# Reading a nanobody interface on a Knr4/Smi1-like protein

The starting design is a nanobody modelled against a Knr4/Smi1-like domain-containing protein from Bacillales. All structures and effects on binding described here are computed predictions, not measurements.

Target: MSIELILSSLNKRLGKEKTITIQRENGEIINVTCDWNNPVTDQELKEFSLKTSHILPKDFYAFLKLCNGGKLFSEGMDYFELFNIKEMLNYLNEYDTDINYYKSAYDKSWYMIGYYKGYGDYLFIDSEKVANCEDDYLIYVQVGDIQRLSMNFETWLDRFIVAQGARYWLW

Starting nanobody: QVQLQESGGGLVQAGGSLRLSCAASGSFSEGFLPTWYRQAPGKQREWVATMNFGGGSLYASSVEGRFTLSRDNAKNTVYLQMNSLKPEDTAVYYCNLGDFEIQYWGQGTQVTVSS

In silico complex, binder last:
């Protein structure tokens, strides 16, 4: 399933109001929103490449060319945020200067692409895996647990949408 | 169109050092990431290190702490300093310059580390 088809299918379900009805894992039925940012610009991509040595996988690059991040399954303070490329760059710099959180828990080849607000969980890409053309480059980080997901971003996003924002990789 | 020329390979004893060079000719943008790969006989090509022109570097876990990237902007040349070489570092080393759409490759330089 291509990134374009995944996003097109979700957008049809959202309609003009950008809302869908989902069932949470606890059985609660709620209305949530999904908002995508505008596509990444060439200037933003160049800035990322000039300021980091991190590597964007082809499927994630295709995603950014369609949507430079966004907020998914939003209700109140609960949502999954996919960072825009400037946010990705800023979080790398903050980790290097003020917070040793990254150095004490994470590999230097990792960069953060998302955050599950409400759970406090992070999604990372491993540039070493990407550079070696390996598809298992996603890492999910929770307090006290680090899980390498056996999938690329395209598969992860498709399943995340099908699971209506549930953390299905924990099941 | 960019052409890449690697040099500096050779035979060295384990524990020794070599410095590889990758000289770029032609026009290119600063958004292209200079990268080194290596390929041992019968193995898949392996990523070694990537450098941006702002000075940031990222290394494969197998070479971190032993290999260092540097560059000379005046010469459009990137260097890979390889210290504490091990027999498992034996490979053809390839320079790559590219972005998400365009890739330029050198012809490679042989590095042989004897025990």
């Amino acid at each position: 399933m291509s990134i374009e088809l995944i996003l097109s299918s979700l957008n049809k379900r959202l309609g003009k109001e950008k809302t869908i009805t989902i069932q949470r894992e606890n059985g609660e039925i709620i209305n949530v929103t999904c908002d995508w940012n505008n596509p990444v610009t060439d200037q933003e991509l160049k800035e990322f490449s000039l300021k980091t040595s991190h590597i964007l996988p082809k499927d994630f690059y295709a995603f950014l060319k369609l949507c430079n991040g966004g907020k998914l399954f939003s209700e109140g303070m609960d949502y999954f945020e996919l960072f825009n490329i400037k946010e990705m760059l800023n979080y790398l710099n903050e980790y290097d200067t003020d917070i040793n959180y990254y150095k004490s828990a994470y590999d230097k080849s990792w960069y953060m692409i998302g955050y599950y607000k409400g759970y406090g969980d992070y999604l990372f890409i491993d540039s070493e895996k990407v550079a070696n053309c390996e598809d298992d480059y996603l890492i999910y980080v929770q307090v006290g647990d680090i899980q390498r997901l056996s999938m690329n971003f395209e598969t992860w996003l498709d399943r995340f949408i099908v699971a209506q924002g549930a953390r299905y990789w924990l099941w | 169109q960019v052409q890449l020329q690697e040099s500096g390979g050779g035979l060295v004893q384990a524990g020794g050092s070599l410095r590889l060079s990758c000289a770029a000719s032609g026009s290119f943008s600063e958004g292209f990431l200079p990268t080194w790969y290596r390929q041992a006989p019968g193995k898949q090509r392996e990523w070694v290190a990537t450098m941006n022109f702002g000075g940031g570097s990222l290394y494969a876990s197998s070479v971190e702490g032993r290999f260092t990237l540097s560059r000379d902007n005046a010469k459009n040349t990137v260097y890979l300093q390889m210290n504490s070489l091990k027999p498992e570092d034996t490979a053809v080393y390839y320079c790559n310059l590219g972005d998400f759409e365009i890739q330029y490759w050198g012809q490679g330089t042989q590095v042989t580390v004897s025990s």

Residues are numbered sequentially along each chain, not by an antibody scheme. The nanobody's CDR1 and CDR2 loops lie against target residues Ser49 to His54, where a helix runs into a loop, while CDR3 meets target Leu56 and Tyr61. In the framework, Trp47 and Ser61 engage the target helix around Glu128, and Glu64 forms a salt bridge with target Lys108.

Every change is made to the nanobody, and each trial is compared with the working design, the best one so far.

## The rim of CDR1 and CDR2

What does p.Ser57Thr do in CDR2, where the serine only grazes target Ser53? It is predicted to weaken binding, and the change is dropped. No reliable bound arrangement emerges, so there are no new contacts to explain why.

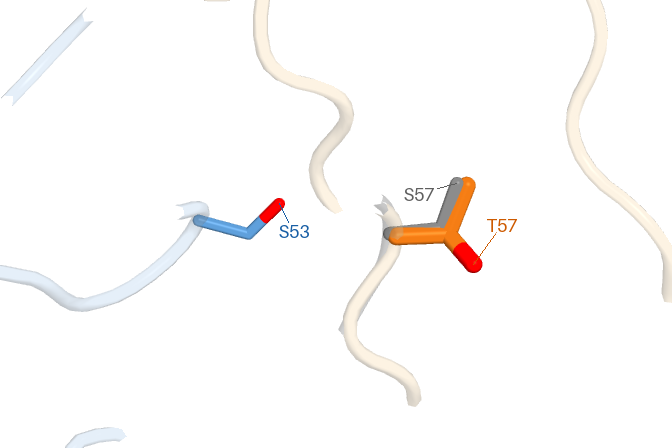
The p.Ser57Thr change near target Ser53, with the old side chain gray, the new one orange and target residues blue. Throughout, dashed lines are the polar contacts of just the one model drawn; the text follows the consensus of the predictions, so the two can differ.

Glu30 in CDR1 and Gly54 in CDR2 each brush target Leu50, so how does p.Glu30Asp + p.Gly54Lys fare? The modelled interaction gets stronger, and both changes enter the working design. Asp30 rests against Leu50, Lys54 lightly touches target Leu50 and Lys51, and nanobody Leu58 now reaches target Lys108. A closer fit may be responsible, but neither change can be credited alone.

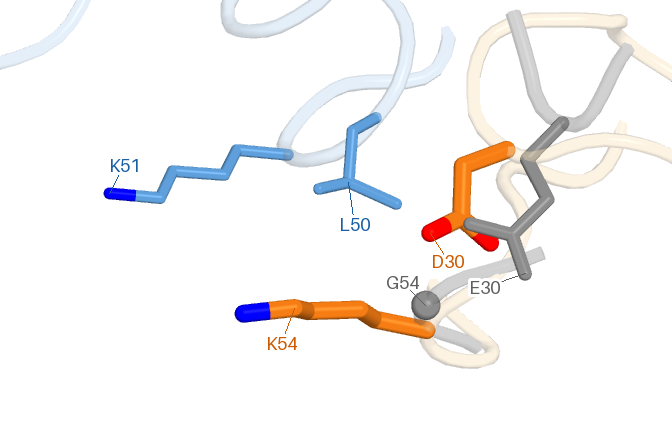
The p.Glu30Asp + p.Gly54Lys changes, with target Leu50 and Lys51.

How does p.Ser57Thr behave in this new setting, with the serine still just skimming target Ser53? Predicted affinity falls again, so serine stays. Threonine keeps the same faint contact. Its branched side chain might disfavor the local backbone shape, but the contacts reveal no cause.

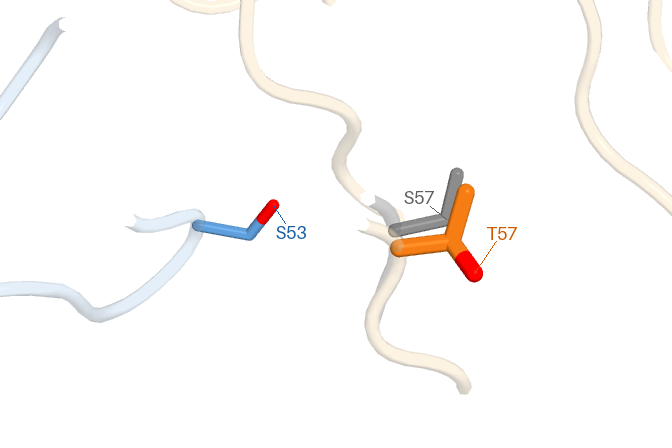
The p.Ser57Thr change beside target Ser53.

## CDR3 and the neighboring loops

Glu101 in CDR3 hydrogen-bonds to target Tyr61; what follows from p.Glu101Leu? The variant is expected to be a much weaker binder and is set aside. Its placement on the target is uncertain. Leucine's side chain cannot hydrogen-bond, which plausibly removes an anchor.

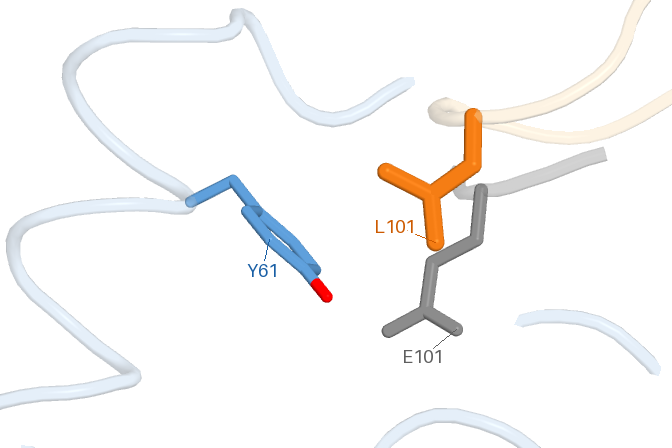
The p.Glu101Leu change, with target Tyr61.

Next door, Phe100 leans on target Tyr61. What is the effect of p.Phe100Tyr? Predicted affinity is about the same, and phenylalanine remains. Tyrosine packs against target Leu56 and Tyr61 and adds a hydrogen bond to target Ser49. That bond may merely repay the cost of stripping water from the hydroxyl.

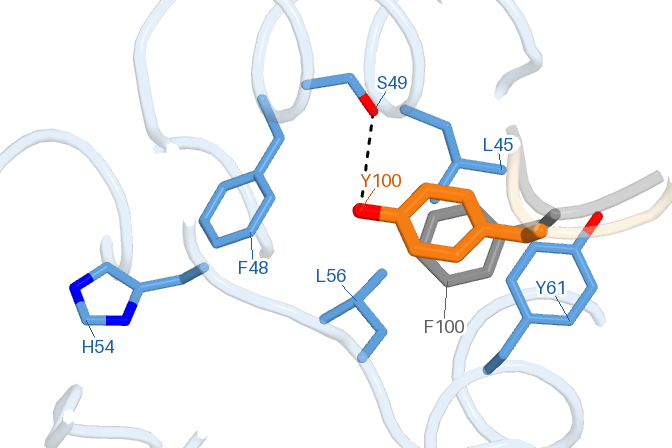
The p.Phe100Tyr change among target residues including Ser49, Leu56 and Tyr61.

Met51 in CDR2 makes only slight contact with target Ser53, so where does p.Met51Asn lead? The modelled interaction holds roughly steady, and the change is not adopted. Asparagine is just as peripheral, although nanobody Leu58 loses touch with target Lys108. Side chain 51 seems to contribute little to the interface.

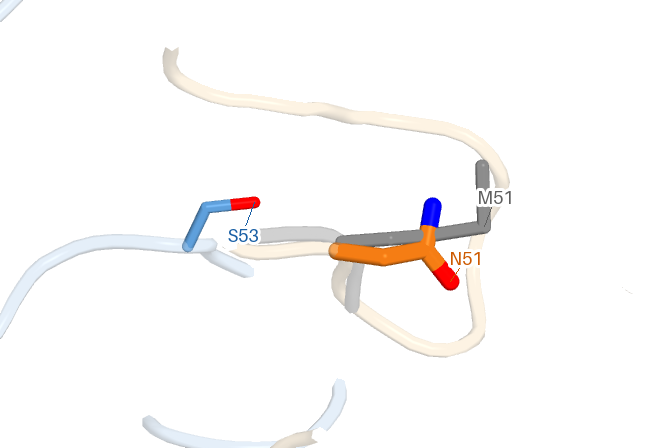
The p.Met51Asn change near target Ser53.

What happens with p.Asp30Ser, given that the aspartate sits against target Leu50? This is predicted to weaken binding, so Asp30 is retained. Serine only brushes target Lys46 and Leu50. The smaller side chain probably gives up useful packing, along with a negative charge suited to the nearby lysine.

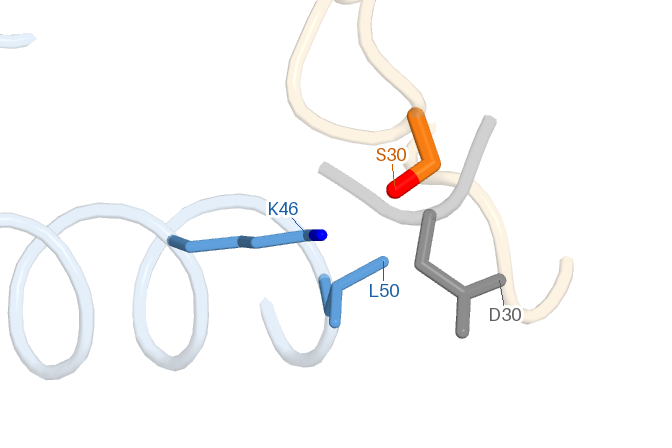
The p.Asp30Ser change, with target Lys46 and Leu50.

How does the design respond to p.Phe100Gly, at the ring that contacts target Tyr61? Predicted affinity falls sharply, and the change is discarded. The complex has no dependable pose. Glycine leaves no side chain to meet Tyr61 and may also make CDR3 too flexible.

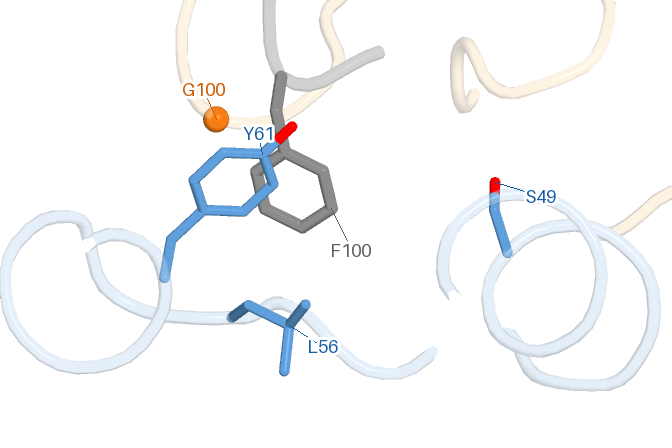
The p.Phe100Gly change, with target Ser49, Leu56 and Tyr61.

Leu33 in CDR1 lies against target Ser49. What comes of p.Leu33Glu? The modelled interaction gets far weaker, and leucine stays. The variant cannot be placed with confidence. One likely difficulty is putting a charge in a sheltered spot with no positive partner.

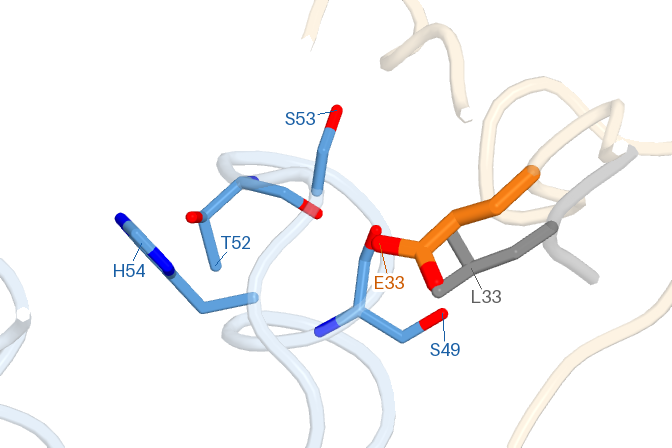
The p.Leu33Glu change, with target Ser49, Thr52, Ser53 and His54.

And p.Phe100Asn, which puts a small amide in place of the ring against target Tyr61? This variant is expected to be a stronger binder and becomes the working design. Asn100 still packs against Tyr61 and hydrogen-bonds to the backbone of target Leu56. Elsewhere, nanobody Asp30 gains a salt bridge with target Lys46, and Glu101 adds packing on Tyr61. A compact side chain with a backbone partner may let the nanobody seat more closely.

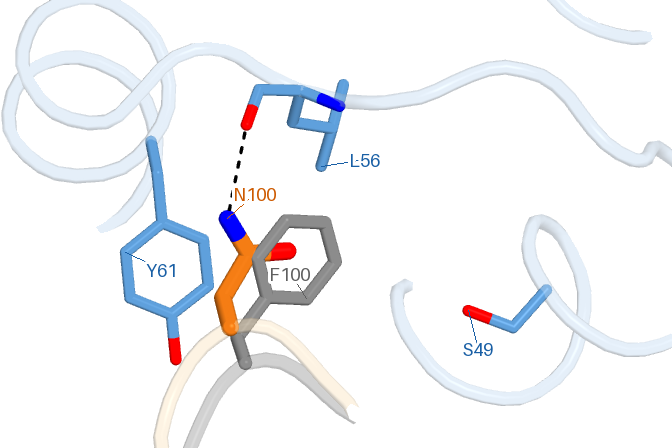
The p.Phe100Asn change, with target Ser49, Leu56 and Tyr61.

Glu101 now both hydrogen-bonds to and presses against target Tyr61, so what does p.Glu101Ser bring? It is predicted to weaken binding greatly, and glutamate is kept. Serine scarcely reaches the tyrosine. Together with the leucine trial, this suggests that the position needs both length and a hydrogen-bonding tip.

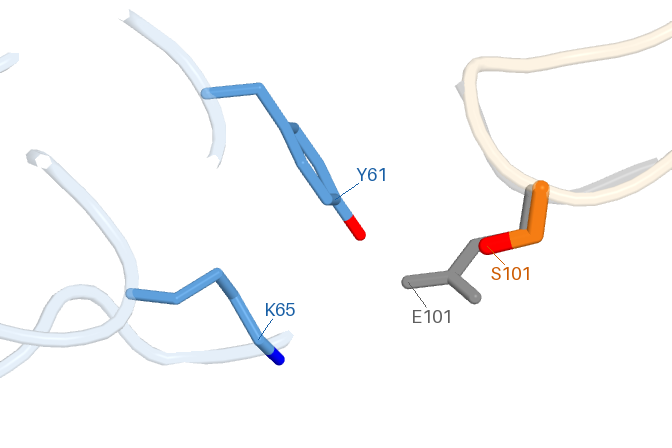
The p.Glu101Ser change, with target Tyr61 and Lys65.

## Along the target loop from Ser53 to Leu56

Thr50 in CDR2 packs against target Ser53 and shares a hydrogen bond with it involving the backbone. What does p.Thr50Ile do? Predicted affinity falls steeply, so the working design is unchanged. Isoleucine contacts target Ser53 and Ile55, but the hydrogen bond disappears, and nanobody Leu33 comes away from target Ser49. The larger, nonpolar side chain may disturb the close fit here.

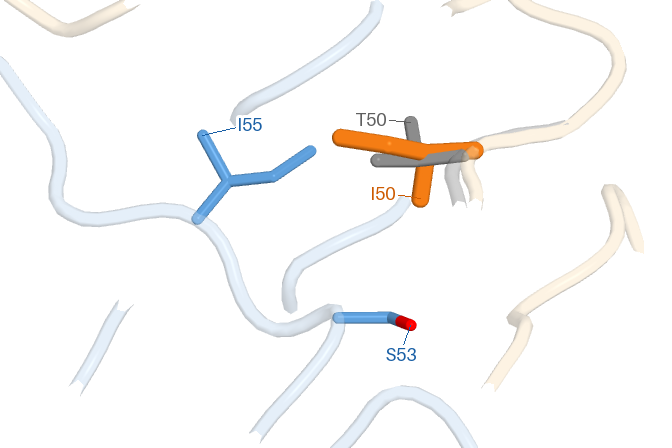
The p.Thr50Ile change, with target Ser53 and Ile55.

Asn52 in CDR2 packs on target Leu50 and Thr52 and hydrogen-bonds along Lys51 to Ser53, while Asn100 holds the target's Leu56 backbone and touches Tyr61. How does p.Asn52Phe + p.Asn100Arg turn out? A much weaker binder is expected, and neither change is kept. No trustworthy pose is found. Both replace small amides with bulky groups, probably disrupting backbone contacts, though their separate effects are unknown.

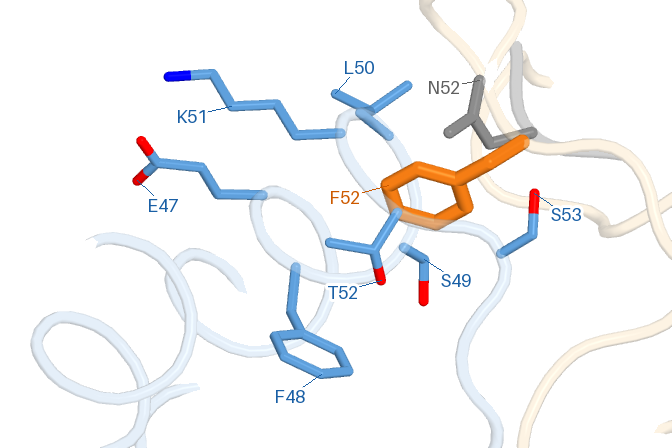
The p.Asn52Phe change, overlaid on the earlier design's pose, with target residues Glu47 to Ser53.

What about p.Thr50Gln, a longer polar residue in place of the threonine bonded to target Ser53? The modelled interaction gets much weaker, and Thr50 remains. The binding arrangement is left unresolved. Since isoleucine also fares poorly, limited room is a plausible explanation for both.

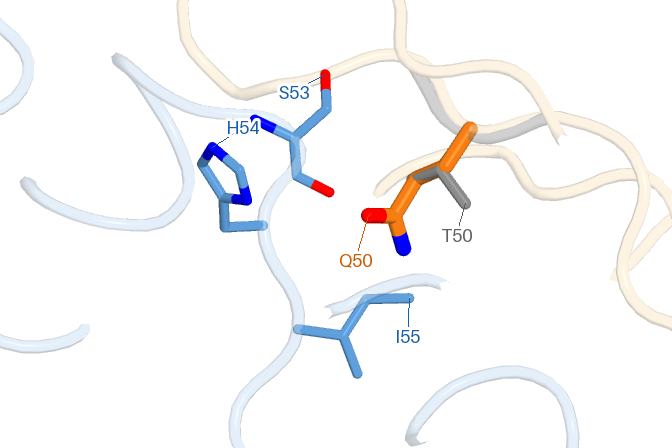
The p.Thr50Gln change, overlaid on the earlier design's pose, with target Ser53, His54 and Ile55.

Asn100 links the target's Leu56 backbone and Tyr61 ring; what is the result of p.Asn100Leu? Predicted affinity drops a long way, so asparagine stays. Leucine packs against both residues but forms no hydrogen bond, and nanobody Leu33 loses target Ser49. The missing bond is probably only part of the reason, because phenylalanine also lacks it. Branched leucine may fit less well than a flat ring or amide.

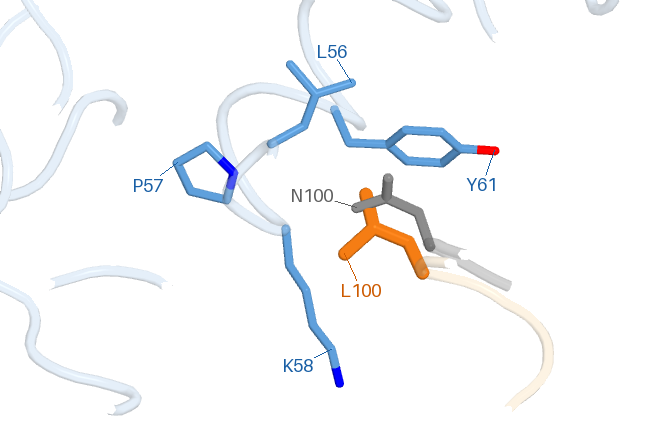
The p.Asn100Leu change, with target Leu56, Pro57, Lys58 and Tyr61.

In CDR2, Phe53 covers target Leu50, and Leu58 rests on target Ser53, His54 and Lys108. What does p.Phe53Arg + p.Leu58Ala yield? The pair is predicted to weaken binding severely and is abandoned. The model offers no convincing complex. Losing two hydrophobic side chains likely costs packing, but the trial cannot show which matters more.

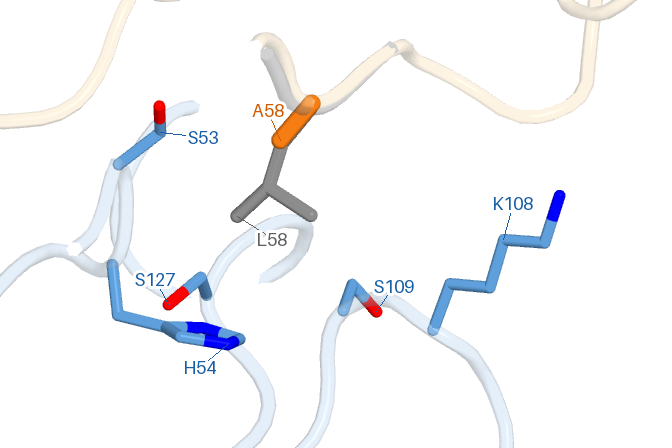
The p.Leu58Ala change, overlaid on the earlier design's pose, with target residues including Ser53, His54 and Lys108.

Gly56 in CDR2 makes a backbone hydrogen bond with target Ser53. What happens on making p.Gly56Ile? The modelled interaction gets stronger, and the change joins the working design. Ile56 keeps that bond and packs against target Lys51 and Thr52. Nanobody Gly31 gains a backbone hydrogen bond with target Ser49, and Asn52 adds bonds to the target backbone at Ser49 and Leu50. Filling open space seems to outweigh the losses: nanobody Asp30 no longer packs on Leu50, and Thr50 gives up its contacts with Ser53.

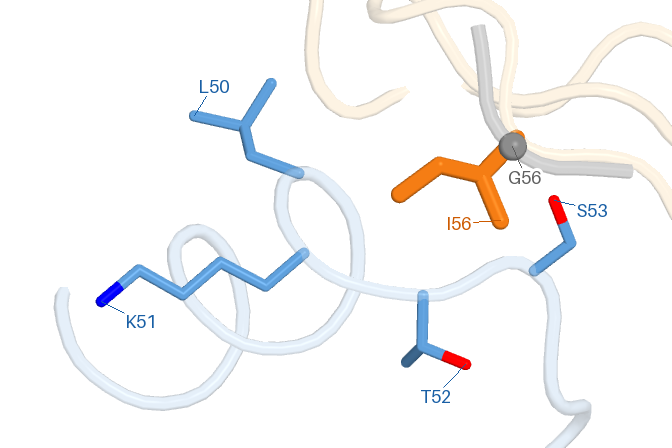
The p.Gly56Ile change, with target Leu50, Lys51, Thr52 and Ser53.

## The whole interface

The best design overall carries p.Glu30Asp + p.Gly54Lys + p.Gly56Ile + p.Phe100Asn. It is expected to be a far stronger binder than the starting nanobody, and its interface is predicted with confidence.

Final nanobody: QVQLQESGGGLVQAGGSLRLSCAASGSFSDGFLPTWYRQAPGKQREWVATMNFKGISLYASSVEGRFTLSRDNAKNTVYLQMNSLKPEDTAVYYCNLGDNEIQYWGQGTQVTVSS

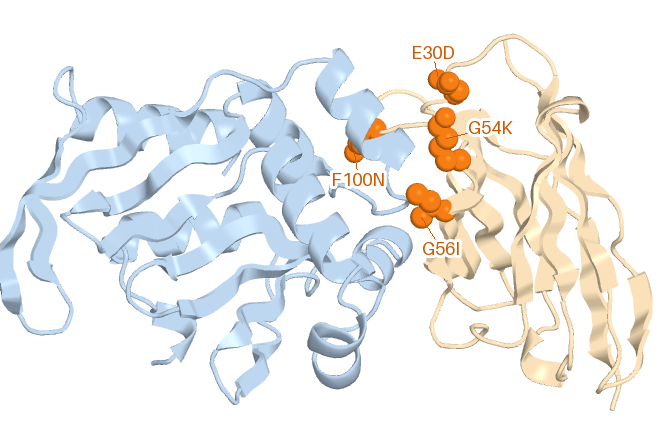
The final complex, with the target pale blue, the nanobody pale orange and the side chains that differ from the start as orange spheres.

The predictions favor a binder that hydrogen-bonds to the target's exposed backbone and packs closely alongside it. Along target Ser49 to His54, nanobody Asn52 supplies several such bonds, with hydrophobic Phe53, Ile56 and Leu58 providing cover. Positions 52, 53 and 58 were changed only in paired trials, so their individual importance is less certain.

Around target Leu56 and Tyr61, the models prefer a small amide at nanobody position 100, with aromatic rings less favorable, and the long polar reach of glutamate at 101. Aspartate at 30 suits target Lys46. Framework Trp47, Ser61 and Glu64 maintain contacts around target Glu128 and Lys108, though none was varied.

The predictions argue against enlarging nanobody Thr50, putting glutamate at 33 or threonine at 57, using glycine or leucine at 100, and shortening Glu101 or making it nonpolar. Extra hydrophobic bulk is favored where there appears to be room and the backbone hydrogen bond survives, as at position 56.